# Designing a minibinder against Lacticaseibacillus PTS sugar transporter subunit IIA

Target sequence: MEIRPDQIKLDFDVESYRDALGQLCADFRKQGLVDAEYYEEILSREKRYPTGFKFPSVGVAIPHTDYNPYKRRGIMVARLKAPVLVRRIDVPSEEIPVSFILLTLPDGGHAQLDFLMNMISVFKNESKVKVLETTKNTELMADILNGR

Starting binder: DEREIVLQVMRFPFNFSVDYFPKFAEELYKLFRKFVRKVKSTDDPEELEKLLKEFIKEIRKIEDEAEEEEKKKQ

Folding the sequences together gives this model.
């Protein structure tokens, strides 16, 4: 999956993780990528398997679901204006502050794994994260997120 | 630190596959436990990265087997 500049939201202003997911899922629906059931599928999956990742300098959430009846592909990258609390993937009883939400509509299990590995490589890199956190250049952000 | 990241990353595909292919849950759980033990037994960042890549490769094999079995039932 390749990330385009028009898929990146800067200074995304939300009150909570649930609020963020609601707005992002609504955006996917407005784009015609998903139906009304998608939001509940995302919430249900996050409840069972939270996706908060704790990296050295940043928290990242990667919400997703296999619910894809239209077989569309999509991604949105949201840089939050202020962090929200998300349950940690390996310690679900713990919440971490998250500043990036990577909402994906994957084209199968292999695509999802490839996306995960790319994002791990990027967000492990503190120098790249510093740029991602501060720049207003979405073309630069897309290049970094795509591994360029 | 590197171990913590690897354990988080392993959880993602495991959670995905168990939910998506429940008939393969026992095989997936055995694989996950095996690699968690290996990851916890080393501090070497290069070995940790190798183990993660191997785990991802093994998960893909199981997912491929599961998808092929679903096609035979259609």

All structures and binding outcomes described here are computed predictions rather than experimental measurements.

1. With Q8L and Y20H, the binder ranks far lower than the starting design, which remains the template (the best design so far). In the template, Q8 on the binder's first helix lies against target F53, K54, I89 and D90 and hydrogen bonds to the K54 backbone, while Y20 touches target D66. Leucine cannot make that hydrogen bond, but the variant has no reliable pose to show what changes.

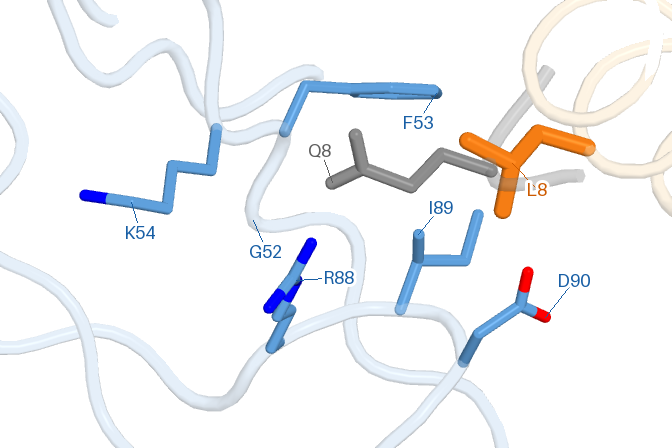
Q8L near target F53, K54, I89 and D90, with the old side chain gray, the new one orange and target residues blue. These views use one predicted model apiece and draw its polar contacts as dashes; some don't hold up in repeat predictions, and the text doesn't count them.

2. E4L and F16K sharply decrease predicted affinity, and the model cannot place the binder with confidence. The mutations remove E4's salt bridge to target R88 and put a charge where F16's ring meets target H64 and G109. Either could be costly.

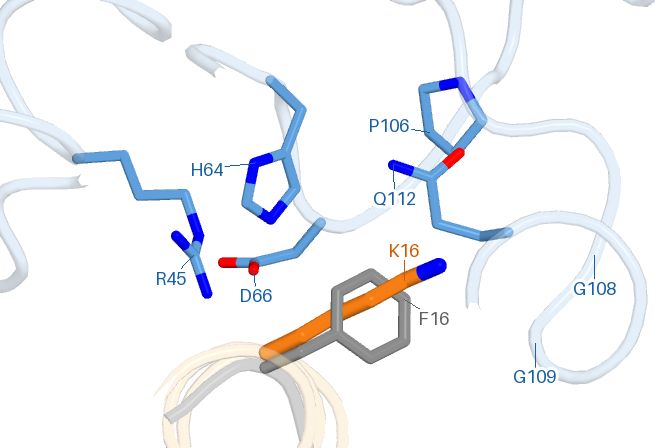
F16K with target H64, D66, G109 and Q112.

3. Combining Q8E, D19K and L52I gives a design that ranks much lower, again without a dependable pose. Glutamate lacks the amide that can donate a hydrogen bond to target K54's backbone, and lysine reverses the charge that pairs D19 with target R45 and R48. L52I also reshapes the third helix's contact with target M117.

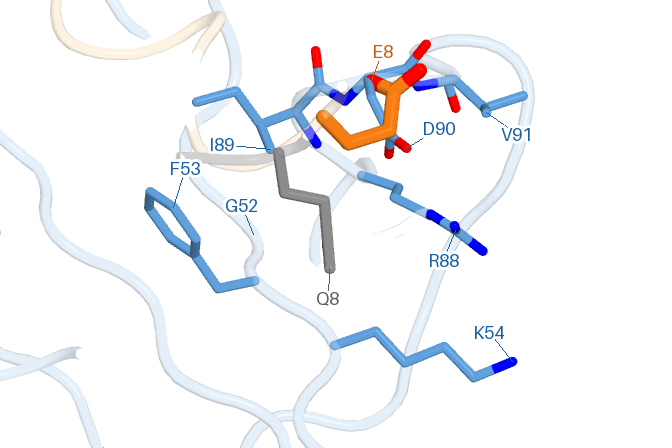
Q8E, laid onto the earlier design's pose, near target F53, K54 and D90.

4. Predicted affinity decreases with I5V and L52N. Binder position 5 trades target P56 for F55 and keeps K124, while N52 only grazes target M117. A polar amide is probably a poor substitute for leucine against methionine, though the smaller valine may contribute.

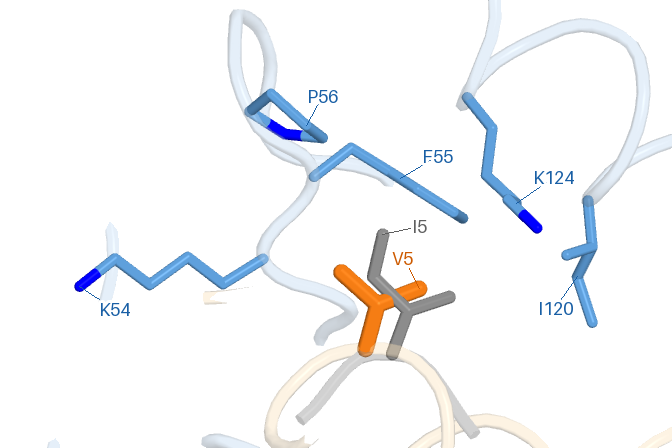
I5V beside target F55, P56 and K124.

5. D19N with R60A ranks higher and becomes the template. Binder N19 gives up the salt bridges to target R45 and R48 but hydrogen bonds to Y49 and D66; a neutral amide may sit more comfortably than aspartate beside the acidic D66. A60 keeps target H110 but loses L113 and the salt bridge to D114. Elsewhere, binder Y20 gains target Y67, while N15 and F16 lose contacts.

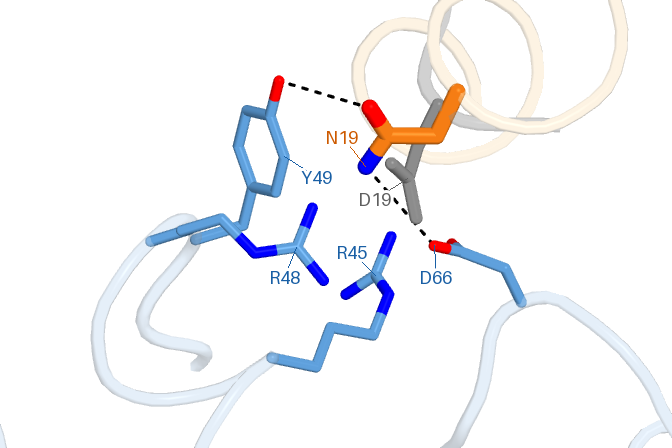
D19N among target R45, R48, Y49 and D66.

6. E2W, Q8T and R11M together bring a large decrease in predicted affinity. E2's salt bridge to target K124 is removed, threonine is probably too short to reach the K54 backbone, and the positive charge beside target I89 and D90 disappears. No credible pose emerges to separate these effects.

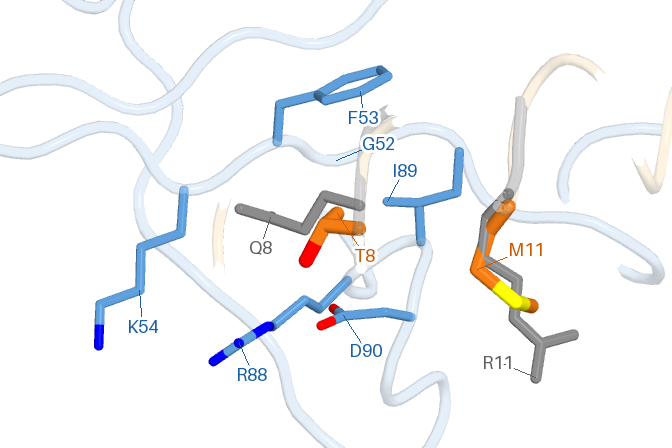
Q8T and R11M, laid onto the earlier design's pose, near target K54, I89 and D90.

7. Predicted affinity increases with P13A and A60K, and both are carried forward. Binder K60 restores the salt bridge to target D114 and the contact with L113, and adds a backbone hydrogen bond with H110. A13 only brushes target L113 and L116, but replacing proline may steady the first helix. Nearby, binder N15 regains its backbone hydrogen bond to target R45, and F16 picks up G109 and Q112.

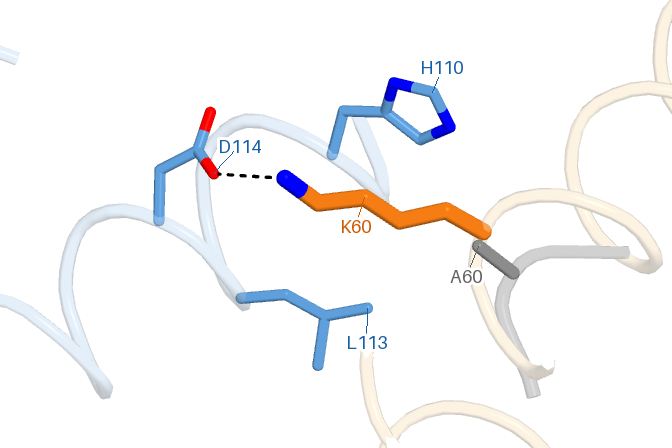
A60K with target H110, L113 and D114.

8. The pair Q8N and D64Y ranks far below the template. Asparagine keeps the amide but is a carbon shorter: it still touches target F53 and I89 yet loses D90 and the K54 hydrogen bond, suggesting that reach matters. Binder Y64 also loses its hydrogen bond to target H110. A new salt bridge from binder R11 to target D90 does not compensate.

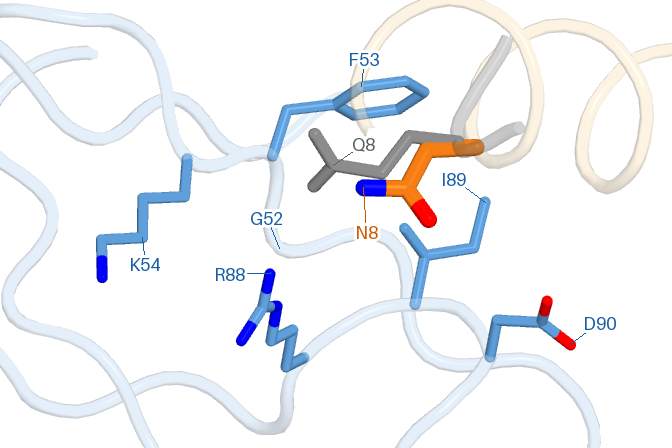
Q8N near target F53, K54, I89 and D90.

9. A variant carrying I5M, V9I and N15L ranks lower. M5 moves from target P56 to F55 and K124, and the larger I9 touches the same L116 and I120 as valine. L15 stays against target Y49, but the backbone hydrogen bond to R45 is lost. Binder E4 also approaches target D90, and their like charges may add a penalty.

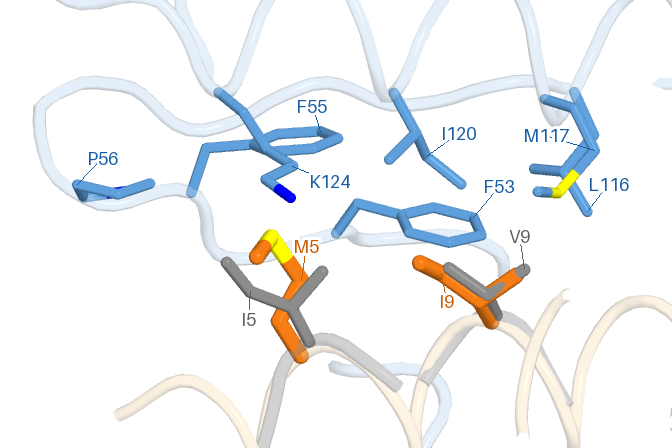
V9I and I5M near target F55, P56, L116, I120 and K124.

10. Q8I and F16H decrease predicted affinity steeply. I8 retains target F53 and I89 but cannot hydrogen bond to K54 through its side chain. H16 leaves target H64 and G109 for L113 and a hydrogen bond to the D107 backbone. Binder E4, I5 and R11 all lose contacts, suggesting that the first helix shifts.

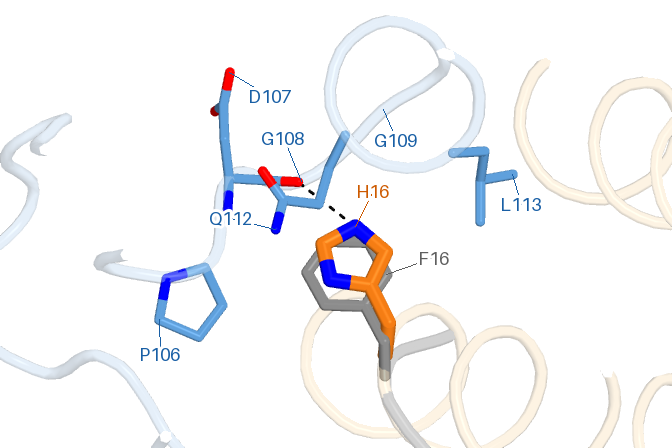
F16H near target D107, G109, Q112 and L113, with the old binder laid onto the new pose.

11. With E4M, V9I and F12N, the design ranks much lower. F12 occupies a pocket formed by target T51, F53, I62, H64, I89 and L116; the small, polar asparagine loses T51, I62 and H64, probably leaving it underfilled. M4 forfeits the salt bridge to target R88, and I9's added contact with F53 is no rescue.

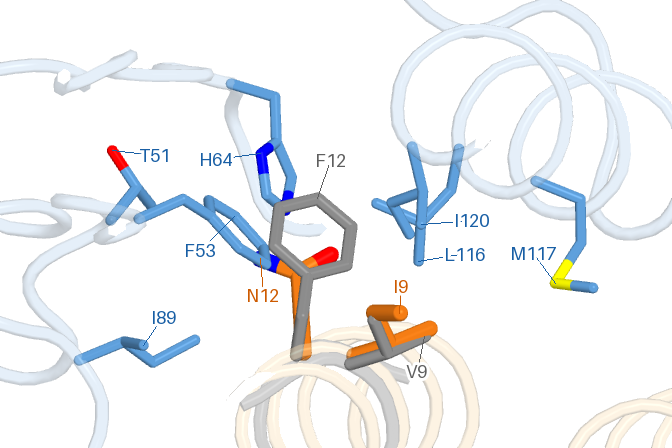
F12N and V9I with target T51, F53, H64, I89, L116 and I120.

12. A large decrease in predicted affinity follows E4Q, A13M and F16Y. M13 reaches target L113, L116 and M117, but binder V9 loses L116, hinting at crowding. Y16 exchanges target H64 and G109 for P106 and a hydrogen bond to the G108 backbone. Q4 still touches target R88, without the salt bridge that the other replacements of E4 also remove.

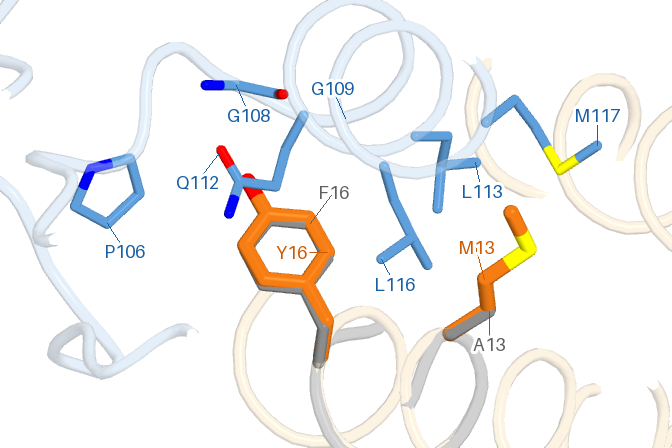
F16Y and A13M near target P106, G108, Q112, L113, L116 and M117.

13. R11K and L52Y leave the ranking essentially unchanged, so the template stays. Lysine preserves the positive charge and the contact with target I89. Y52 covers target M117 and extends to I120, so this site appears to accept a ring without clear benefit.

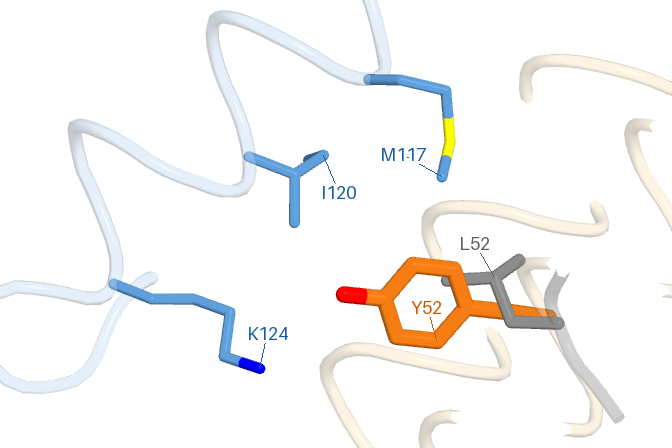
L52Y beside target M117, I120 and K124.

14. D1S, V9A and F12Y increase predicted affinity, making this variant the template. Y12 keeps most of phenylalanine's pocket contacts and adds hydrogen bonds to target Q112 and the I62 backbone, plausibly giving its hydroxyl the partners it needs there. A9 trades target L116 for F53, keeps I120, and may let the helix sit closer. Position 1 has no lasting target contact before or after. No variant isolates which mutation helps.

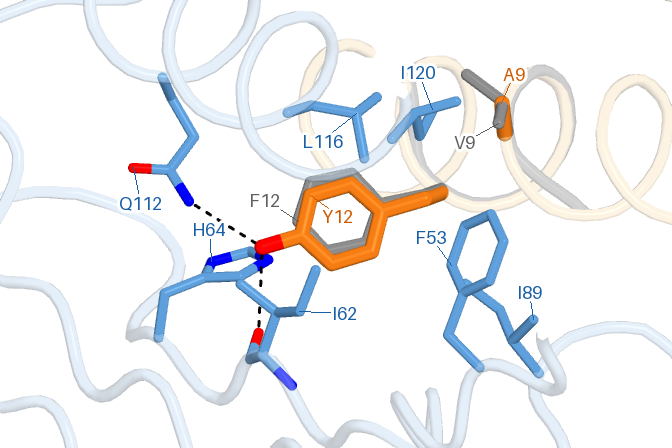
F12Y and V9A among target F53, I62, H64, Q112, L116 and I120.

15. N15E with E63Q ranks about level with the template and is not kept. E15 preserves the backbone hydrogen bond to target R45 and the contact with Y49. On the third helix, Q63 stays against target G109 and H110, adding a hydrogen bond to the G109 backbone with no evident gain.

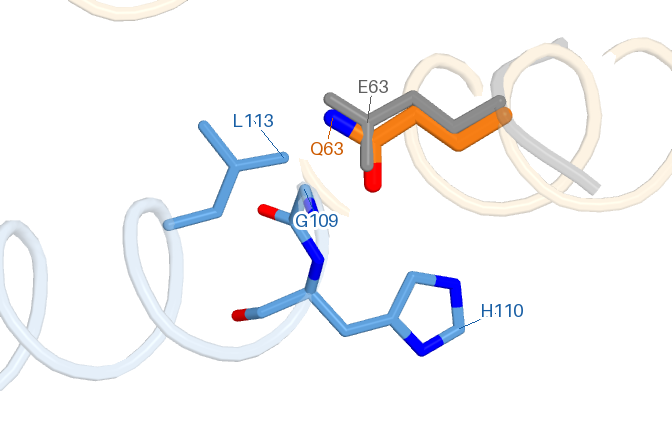
E63Q with target G109, H110 and L113.

16. Predicted affinity holds steady with E63Q and D64S, and the template is retained. Binder Q63 still hydrogen bonds to the backbone of target H110, and S64 hydrogen bonds to H110 as aspartate does. These contacts seem to need polar groups rather than negative charges.

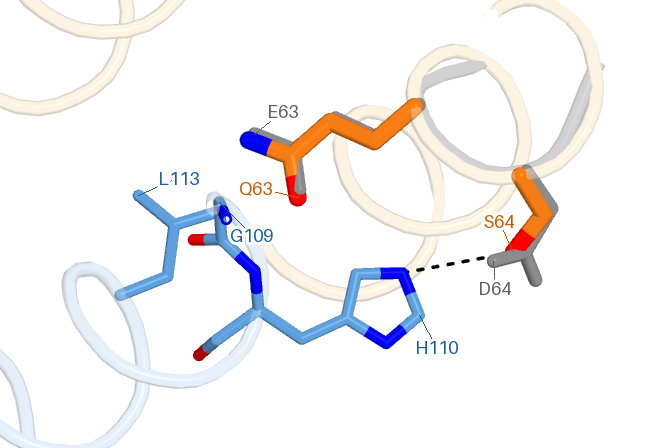
E63Q and D64S beside target G109, H110 and L113.

17. K30A and E63Q make no appreciable difference to the ranking and are dropped. Position 30, on the binder's second helix, has no persistent target contact as either residue. Q63 again reproduces glutamate's contacts with target G109 and H110.

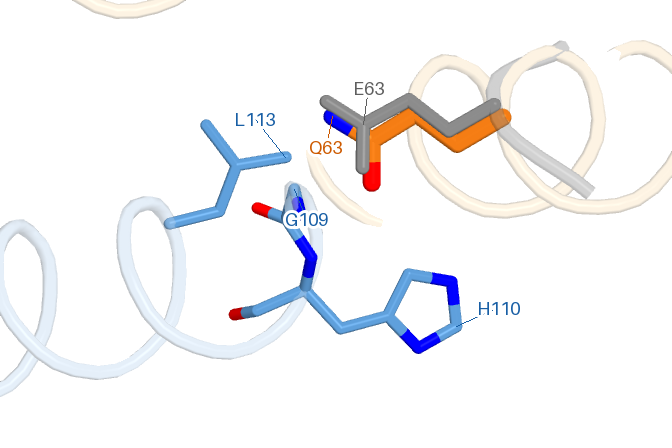
E63Q next to target G109, H110 and L113.

18. I5L and L52M leave predicted affinity much as it is, so neither is adopted. L5 exchanges target P56 for F53, F55 and I120, while binder A9 loses F53. M52 adds target I120 to M117. The extra hydrophobic contacts yield no net gain.

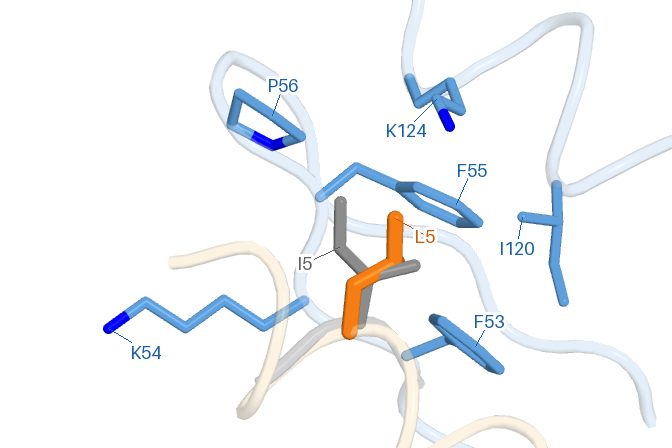
I5L near target F53, F55, P56, I120 and K124.

The best design is the template from trial 14, which ranks far higher than the start and has a confidently predicted interface. It carries D1S, V9A, F12Y, P13A, D19N and R60K.

Final binder: SEREIVLQAMRYAFNFSVNYFPKFAEELYKLFRKFVRKVKSTDDPEELEKLLKEFIKEIKKIEDEAEEEEKKKQ

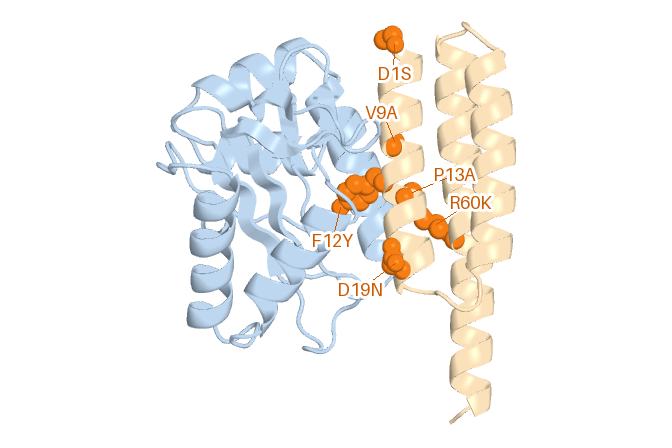
The final complex, with the target pale blue, the binder pale orange and side chains that differ from the start as orange spheres.

Against this target, the predictions favor a first helix anchored by glutamine at position 8, reaching the backbone of target K54, and an aromatic at 12, preferably tyrosine bonded to target I62 and Q112. They also favor E4 opposite target R88, alanines at 9 and 13, phenylalanine at 16 beside target H64 and G109, and a neutral amide at 19 near target Y49 and D66. On the third helix, they favor a sizeable hydrophobic side chain at 52 against target M117, lysine at 60 opposite D114, and polar residues at 63 and 64 around H110.

The predictions argue against replacing binder E4, Q8 or F16, since every variant that does so ranks far lower. Small polar residues at 12 or 52, and added bulk at 9, 13 or 64, also appear only in lower-ranked designs. Every trial combines mutations, so these preferences are inferences about individual positions.